The target is a HesB/YadR/YfhF-family protein from Desulfovibrionaceae.

Target sequence: MFTLTVPAAMLDKLRAMLAEEDDGTCVRLREYKHGSGCSSKVILGLGMEEQDMDEDVRVDVEDVPFIAEKDFLVKYGTVFTLSFNDNNEVLLFAEQA

Starting nanobody (VHH), numbered sequentially along the chain: EVQLVESGGRLVRTGGSLRLSCAASGRIRSHWTMGWFRQAPGKEREVVAAILWSDGSTWHADFVKGRFTISRDNAKNTVYLQMNSLKPEDTAVYYCAAINALNPRAGGADYWGQGTQVTVSS

Here is the predicted structure of the unmutated complex.
């Protein structure tokens, strides 16, 4: 299990995006590399893909399905917040336990 | 699965313009971010510009702002990089890339093209 705080406007955006995807598509919490070389760092964000029934944990916020790999939750904990920055870009934060 | 093929790289003079194209052989997903990266000899690969496929929002690195513009053609499954006011410092191999991420500032990639060489002479 994990907990995710999602602004209502972001849920609306995600619904619209999911409506254009194949059935079974979920919103994935993931890490990715930002920057280059020695100054690169790992940051968190969202992607979309089908649930892996063996490796993913799923939590629905209203009608929007969110998934995270078990290993991701081991690394980052189980409490997350989504928000928009000043440029309306998606930010994902892992809250400390 | 997607394959990305860049084209349009060539030798141009300082102050010149060039448009790079990246054709995708598979489906570009609406939730992907597409981008252009470059790598000059002896330097690390760096992100140049990115576009979120779903709504067309774009991001450009500060070192190219005002000179380069990323764009797309959904019908042709193609991403472009318009490069104006080229400088010798822009000489690099330019790569098309895709990442399963909803943020146009994503700095990495899940899929890479083979690269196209751009050379800017004085």
């Amino acid at each position: 299990m994990f907990t995710l705080t999602v602004p209502a406007a972001m849920l609306d955006k995600l619904r619209a995006m999911l409506a254009e995807e194949d059935d079974g598509t979920c919103v994935r919490l993931r890490e990715y590399k930002h920057g280059s070389g020695c100054s690169s760092k790992v940051i968190l964000g969202l992607g979309m893909e089908e649930q892996d029934m063996d490796e993913d944990v799923r939590v629905d916020v209203e009608d929007v399905p969110f998934i995270a790999e078990k290993d991701f939750l081991v690394k980052y904990g189980t409490v997350f917040t989504l928000s928009f920055n000043d440029n309306n870009e998606v930010l994902l934060f892992a809250e400390q336990a | 699965e997607v394959q990305l093929v860049e084209s349009g790289g060539r030798l141009v003079r300082t102050g010149g313009s060039l448009r790079l194209s990246c054709a995708a052989s598979g489906r570009i997903r609406s939730h992907w971010t597409m981008g252009w990266f470059r790598q000059a000899p002896g330097k690390e690969r760096e992100v140049v510009a990115a576009i979120l496929w779903s709504d067309g929002s774009t991001w450009h690195a500060d070192f190219v702002k005002g000179r380069f513009t990323i764009s797309r053609d959904n019908a042709k499954n193609t991403v472009y990089l318009q490069m104006n006011s080229l400088k010798p410092e822009d000489t690099a191999v330019y790569y098309c890339a895709a990442i399963n991420a909803l943020n146009p500032r994503a700095g990495g990639a899940d899929y890479w093209g083979q690269g196209t060489q751009v050379t800017v002479s004085s």

All structures and binding outcomes here are computed predictions, and none comes from an assay.

## p.Ser30Glu

Ser30, in the binder's CDR1, hydrogen-bonds to target Glu21. Predicted binding with p.Ser30Glu worsens sharply, so the starting design remains the current lead. The mutant cannot be placed reliably on the target, plausibly because the added carboxylate is repelled by target Glu20 and Glu21.

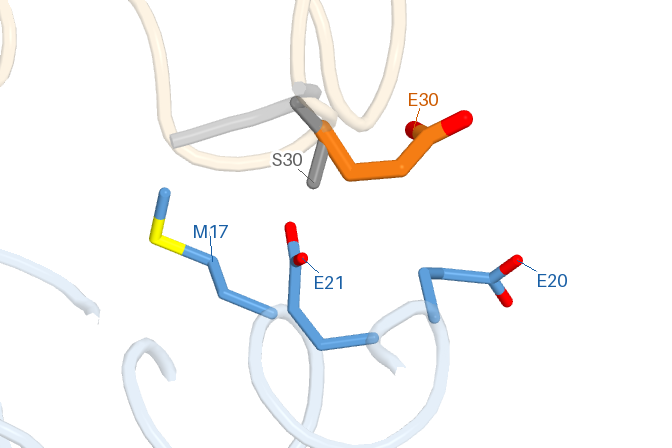
p.Ser30Glu, with the old side chain gray, the new one orange, and target Met17, Glu20 and Glu21 blue. Dashes in these pictures mark polar contacts in a single prediction; the description keeps to bonds found in a majority of the models.

## p.Leu102Trp

Leu102 in CDR3 rests against target Met17 and Leu46 and pairs with the Leu46 backbone. The p.Leu102Trp form is predicted to perform worse than the current lead. No dependable binding mode emerges. The indole may be too large for this hydrophobic site.

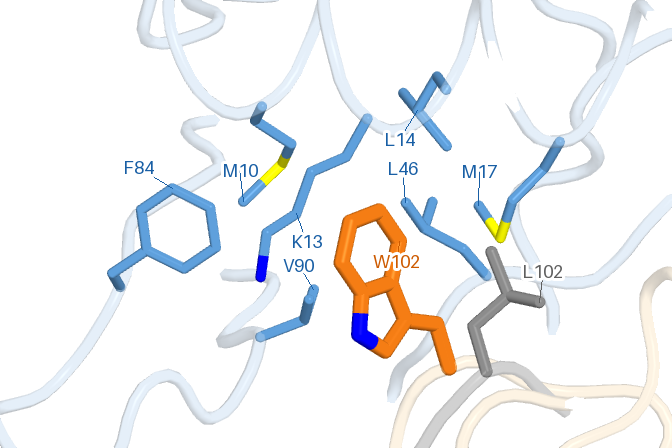
p.Leu102Trp with target Leu14, Met17, Leu46 and Val90.

## p.Arg105Pro/p.Gly107Leu

In CDR3, Arg105 forms a salt bridge with target Glu89 and hydrogen-bonds through its backbone to target His34, while Gly107 pairs with the target Lys33 backbone. p.Arg105Pro/p.Gly107Leu is a large loss for predicted binding. The docking is uncertain, and this mutant alone cannot separate the two substitutions.

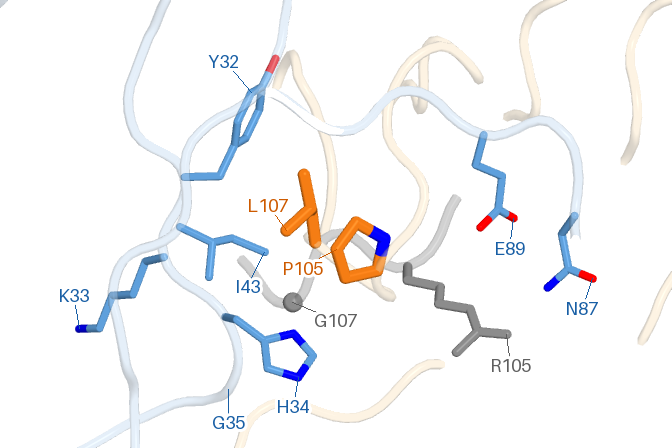
p.Arg105Pro/p.Gly107Leu with target Lys33, His34 and Glu89.

## p.Arg29Ala

Arg29 in CDR1 makes a salt bridge with target Glu21. Against the current lead, p.Arg29Ala likely ties on computed binding and is not kept. Alanine only grazes Glu21, and binder Asn100 loses its backbone hydrogen bond to target Arg30. Both interactions therefore seem dispensable.

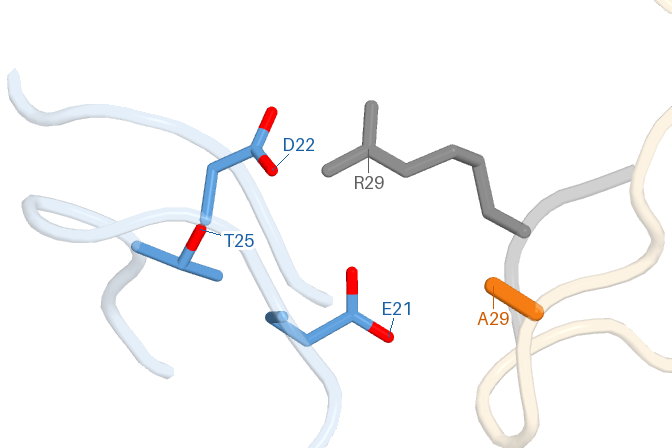
p.Arg29Ala with target Glu21, Asp22 and Thr25.

## p.Arg105Pro

This mutant changes only binder Arg105, the partner of target His34 and Glu89. If p.Arg105Pro is made, the binder is predicted to bind far worse. It has no convincing pose. Proline removes the positive charge and the backbone NH and constrains the loop, any of which could matter. It is also enough to account for the earlier double mutant's loss.

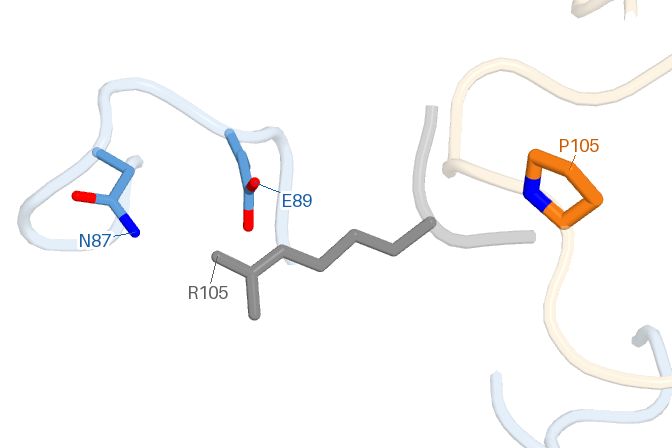
p.Arg105Pro laid onto the earlier design's pose, with target Asn87 and Glu89.

## p.Gly108His

Gly108 in CDR3 shares a main-chain hydrogen bond with target Lys33. Given p.Gly108His, the binder is expected to bind the target worse. The complex is too uncertain to show new contacts, though an imidazole ring may fit poorly beside the lysine.

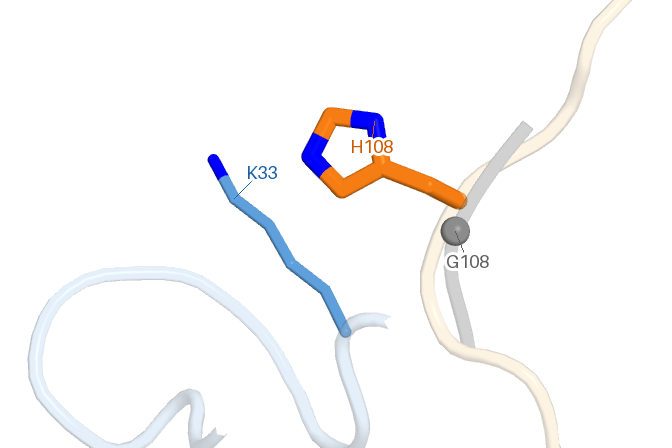
p.Gly108His with target Lys33.

## p.His31Tyr/p.Gly108Asp

His31 in CDR1 lies against target Glu21 and Met48, hydrogen-bonding to the former and to the backbone of the latter. Binder Gly108 pairs with target Lys33. Predicted binding with p.His31Tyr/p.Gly108Asp improves, and this mutant becomes the current lead.

Tyr31 keeps the packing without the hydrogen bonds, while Asp108 leans on Lys33 and bonds to its backbone. Binder Arg27 gains a salt bridge to Glu21, and binder Asn100 loses its bond to target Arg30. An acid beside a lysine is plausibly favorable, but neither substitution can be credited alone.

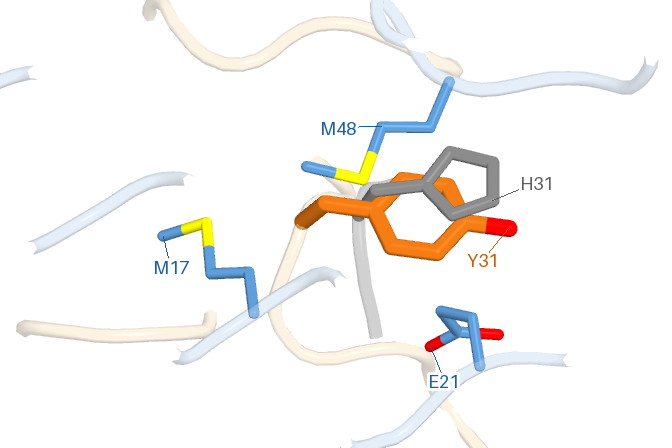
p.His31Tyr with target Met17, Glu21 and Met48.

## p.Tyr31His/p.Ala101Thr

Binder Tyr31 contacts target Glu21 and Met48, and Ala101 in CDR3 sits against target Tyr32. The p.Tyr31His/p.Ala101Thr form is predicted to perform far worse than the current lead. With no trustworthy pose, the contacts cannot say whether losing the tyrosine, enlarging residue 101 or both are responsible.

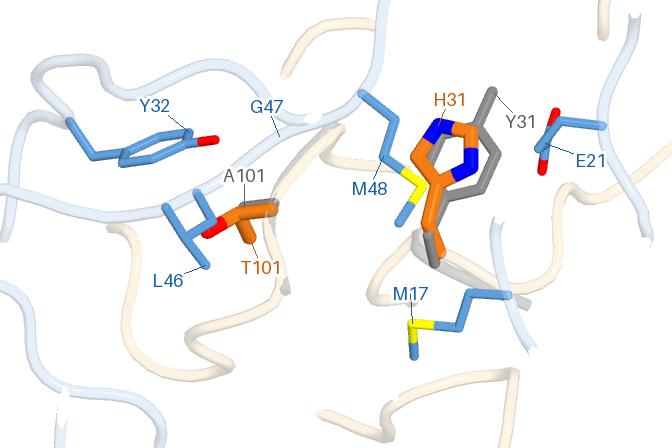
p.Tyr31His/p.Ala101Thr with target Glu21, Tyr32 and Met48.

## p.Arg105Glu

This substitution reverses the charge of binder Arg105, which engages target Glu89 and His34. p.Arg105Glu is a loss for predicted binding. Glu105 touches His34 but brings a negative charge close to Glu89, and binder Ala106 leaves target Tyr32. Trading a salt bridge for repulsion is the likely cost.

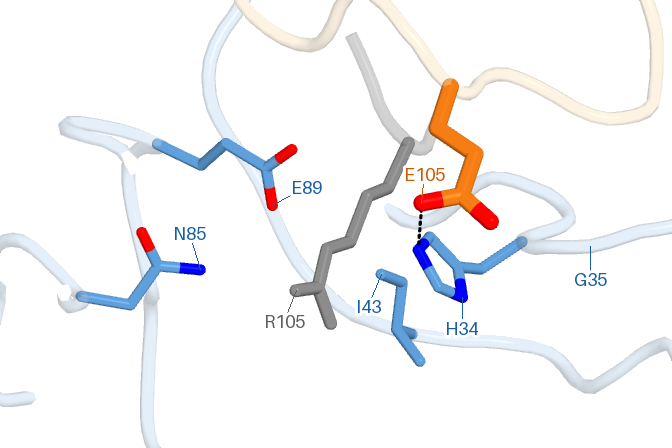
p.Arg105Glu with target His34 and Glu89.

## p.Ser57Thr

Ser57 in CDR2 has no consistent contact with the target. Against the current lead, p.Ser57Thr likely wins on computed binding and is carried forward. Thr57 just brushes the target's Asn87, Asn88 and Glu89, while binder Asn103 loses its hydrogen bond to the target Val90 backbone. The extra methyl may add some packing, but these contacts do not clearly explain the gain.

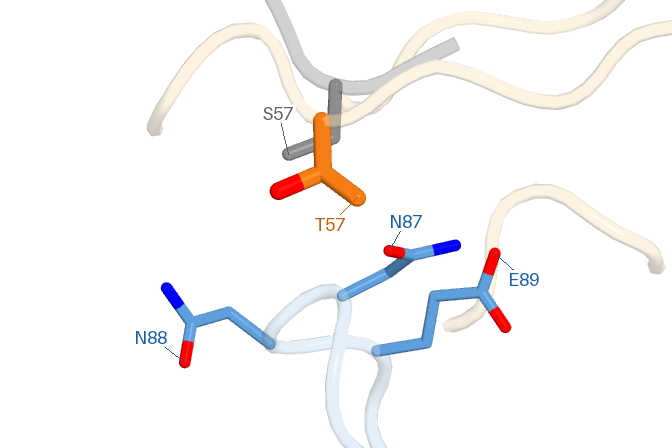
p.Ser57Thr with target Asn87, Asn88 and Glu89.

## p.Asn103Phe

In the current lead, Asn103 of CDR3 hydrogen-bonds to the backbone of target Leu44. If p.Asn103Phe is made, the binder is predicted to bind far worse. The ring settles against target Lys13 and Val90, and the binder shifts. Its Ser30 gains a bond to target Glu21, but its Asp55, Trp59 and Pro104 lose their contacts with target Lys13, His34 and Glu89, respectively. A bulky group that cannot hydrogen-bond seems to dislodge the surrounding interface.

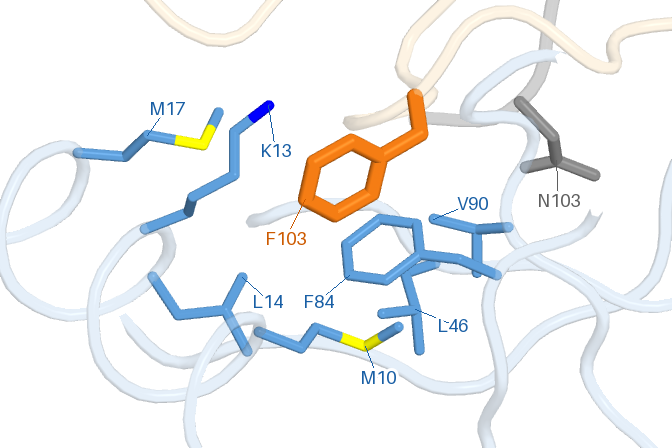
p.Asn103Phe with target Lys13, Leu46 and Val90.

## p.Ala101Thr

Binder Ala101, which lies against target Tyr32, now changes alone. Given p.Ala101Thr, the binder is expected to bind worse. Threonine still touches Tyr32, and binder Asn103 regains its bond to target Val90. However, binder Asn100, Arg105 and Ala106 lose interactions with target Gly47, His34 and Tyr32, respectively, suggesting that the branched side chain nudges CDR3 out of place.

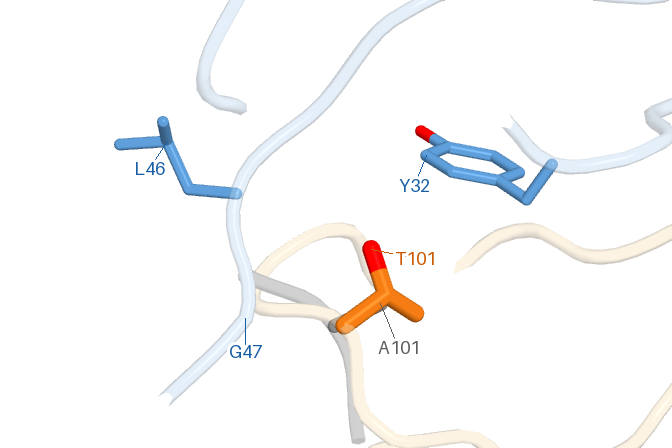
p.Ala101Thr with target Tyr32, Leu46 and Gly47.

## p.Gly107His

Binder Gly107 meets the target through a main-chain hydrogen bond with Lys33. Predicted binding with p.Gly107His improves greatly, making this the current lead.

His107 keeps that bond, packs against target His34 and hydrogen-bonds to the target Gly35 backbone. Binder framework residue Val47 now engages target Gly35 and Ser36, and binder Asn103 bonds to the target Val90 backbone again. Binder Glu44, Asn100 and Pro104 give up contacts with target Gly37, Gly47 and Glu89. The imidazole probably helps by extending the grip along this strand while preserving the backbone pairing.

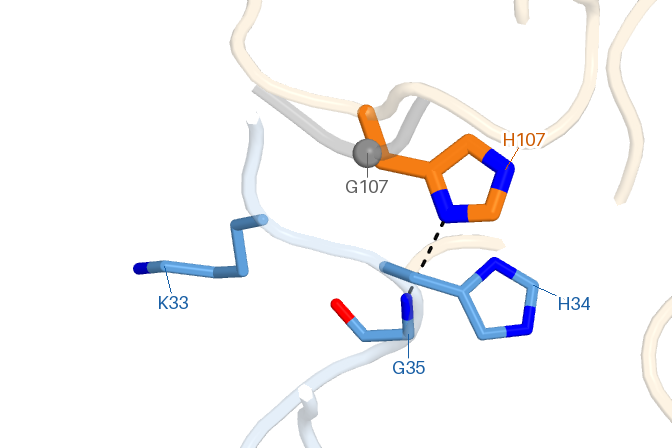
p.Gly107His with target Lys33, His34 and Gly35.

## p.Arg27Ala/p.Ser54Trp

Arg27 in CDR1 forms a salt bridge with target Glu21, and Ser54 in CDR2 skims target Lys13 and Met17. The p.Arg27Ala/p.Ser54Trp form is predicted to perform on a par with the current lead and is not kept. Trp54 covers target Lys13, Ala16 and Met17, but Ala27 makes no lasting contact and binder Asp55 loses its salt bridge to Lys13. New packing may offset the lost ion pairs, or neither change may matter much.

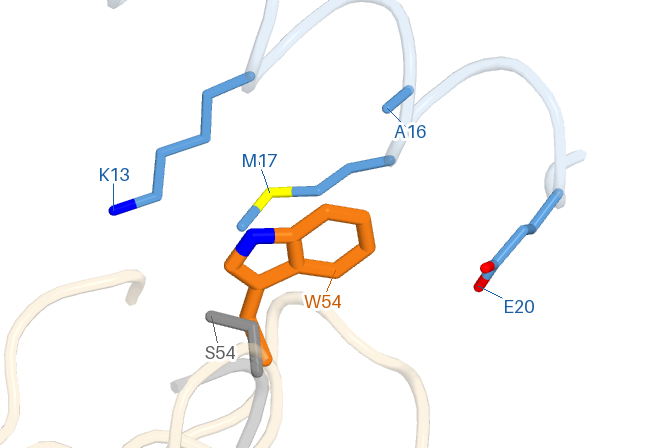
p.Ser54Trp with target Lys13, Ala16 and Met17.

## p.Tyr31Ile

Binder Tyr31 rests on target Glu21 and Met48. p.Tyr31Ile is a large loss for predicted binding. Isoleucine contacts target Met17, Leu46, Gly47 and Met48. Binder Ser30 trades target Glu20 for Met17 and Glu21, and binder Val47 releases target Gly35 and Ser36. Seating the aliphatic side chain may rearrange CDR1 at the expense of contacts elsewhere.

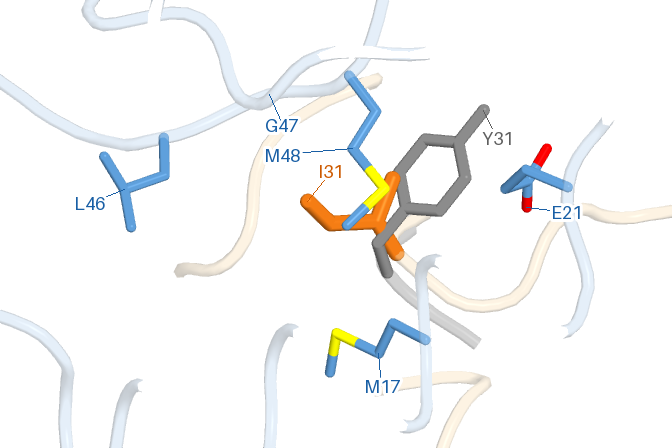
p.Tyr31Ile with target Met17, Glu21, Leu46 and Met48.

## p.Asp55Gly/p.Ala106Asp

Asp55 in CDR2 forms a salt bridge with target Lys13, and Ala106 in CDR3 touches target Tyr32. Against the current lead, p.Asp55Gly/p.Ala106Asp likely loses heavily on computed binding. Gly55 has no stable partner, and Asp106 hydrogen-bonds to target His34. The binder repositions, gaining some contacts but losing those of its Val47 with target Gly35 and Ser36. The missing salt bridge or the new charge in CDR3 could each contribute.

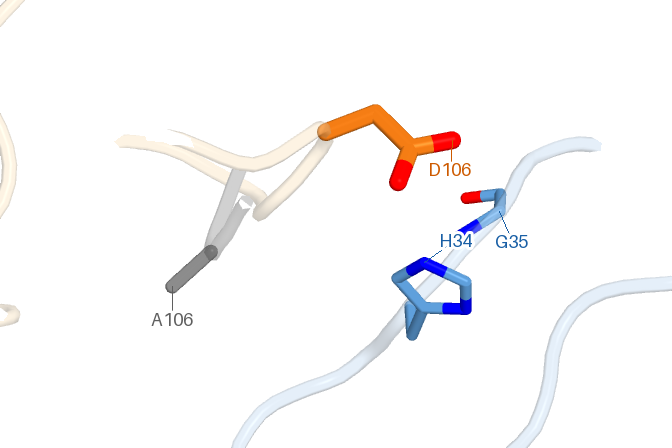
p.Ala106Asp with target His34 and Gly35, the old binder laid onto the new pose.

## p.Asn103Leu

Binder Asn103 now hydrogen-bonds to the backbone of target Val90. If p.Asn103Leu is made, the binder is predicted to bind far worse. Leucine merely packs against Val90. CDR3 gains some packing elsewhere, but binder Arg29, Ser30 and Val47 lose contacts with target Glu21, Glu20 and Gly35. Together with p.Asn103Phe, this suggests that the site needs a polar group able to bond to the target's main chain.

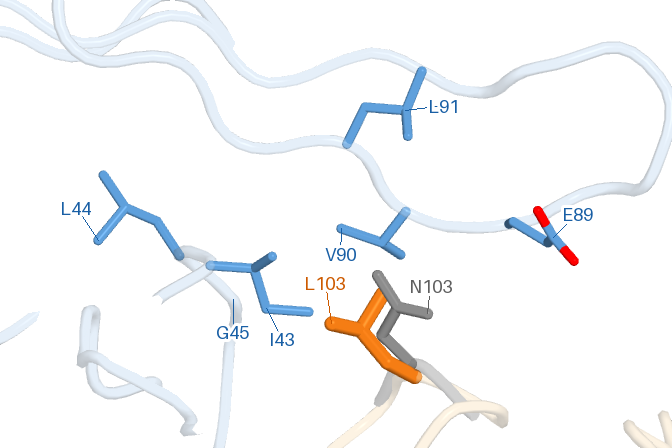
p.Asn103Leu with target Leu44, Glu89 and Val90.

## p.Thr57Lys/p.Arg105Phe

Binder Thr57 lies against target Glu89, while binder Arg105 forms a salt bridge with that residue and contacts target His34. Given p.Thr57Lys/p.Arg105Phe, the binder is expected to bind far worse. Lys57 bonds to the target Asn87 backbone and touches target Asn88 and Glu89. Phe105 keeps the His34 contacts and packs against target Glu89 and Leu91. Neither forms an ion pair with Glu89, a plausible cause, although the substitutions are not separated here.

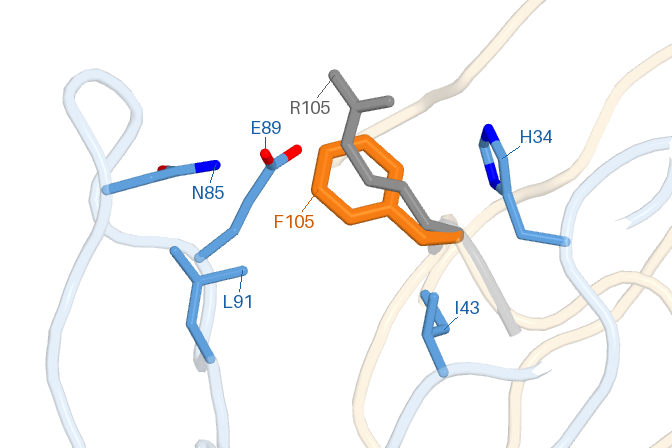
p.Arg105Phe with target His34, Glu89 and Leu91.

## Overall lead and target preferences

The best design carries p.His31Tyr/p.Ser57Thr/p.Gly107His/p.Gly108Asp. It has a confidently modelled interface and is predicted to bind far better than the start.

Its sequence: EVQLVESGGRLVRTGGSLRLSCAASGRIRSYWTMGWFRQAPGKEREVVAAILWSDGTTWHADFVKGRFTISRDNAKNTVYLQMNSLKPEDTAVYYCAAINALNPRAHDADYWGQGTQVTVSS

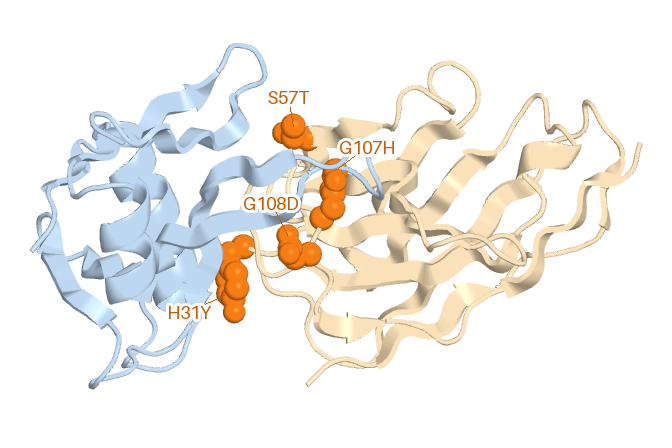
The whole final complex, with the target pale blue, the binder pale orange and side chains that differ from the start as orange spheres.

The predictions favor a binder whose CDR3 hydrogen-bonds to the target's strand backbones at Lys33, Leu46, Met48 and Val90. Within that loop, they prefer a small Ala101 against target Tyr32, a medium-sized hydrophobic Leu102 by target Met17 and Leu46, a polar Asn103, and a positive Arg105 facing target Glu89. Binder His107, reaching target His34 and Gly35, gives the largest predicted gain. Binder Tyr31 and Asp108 are favored as a pair, and threonine is preferred to serine at position 57. The CDR1 salt bridges to target Glu21 appear less important.

On the binder, the predictions argue against acids at positions 30 and 105, proline at 105, isoleucine at 31, histidine at 108, extra bulk at 101 or 102, and hydrophobic replacements for Asn103.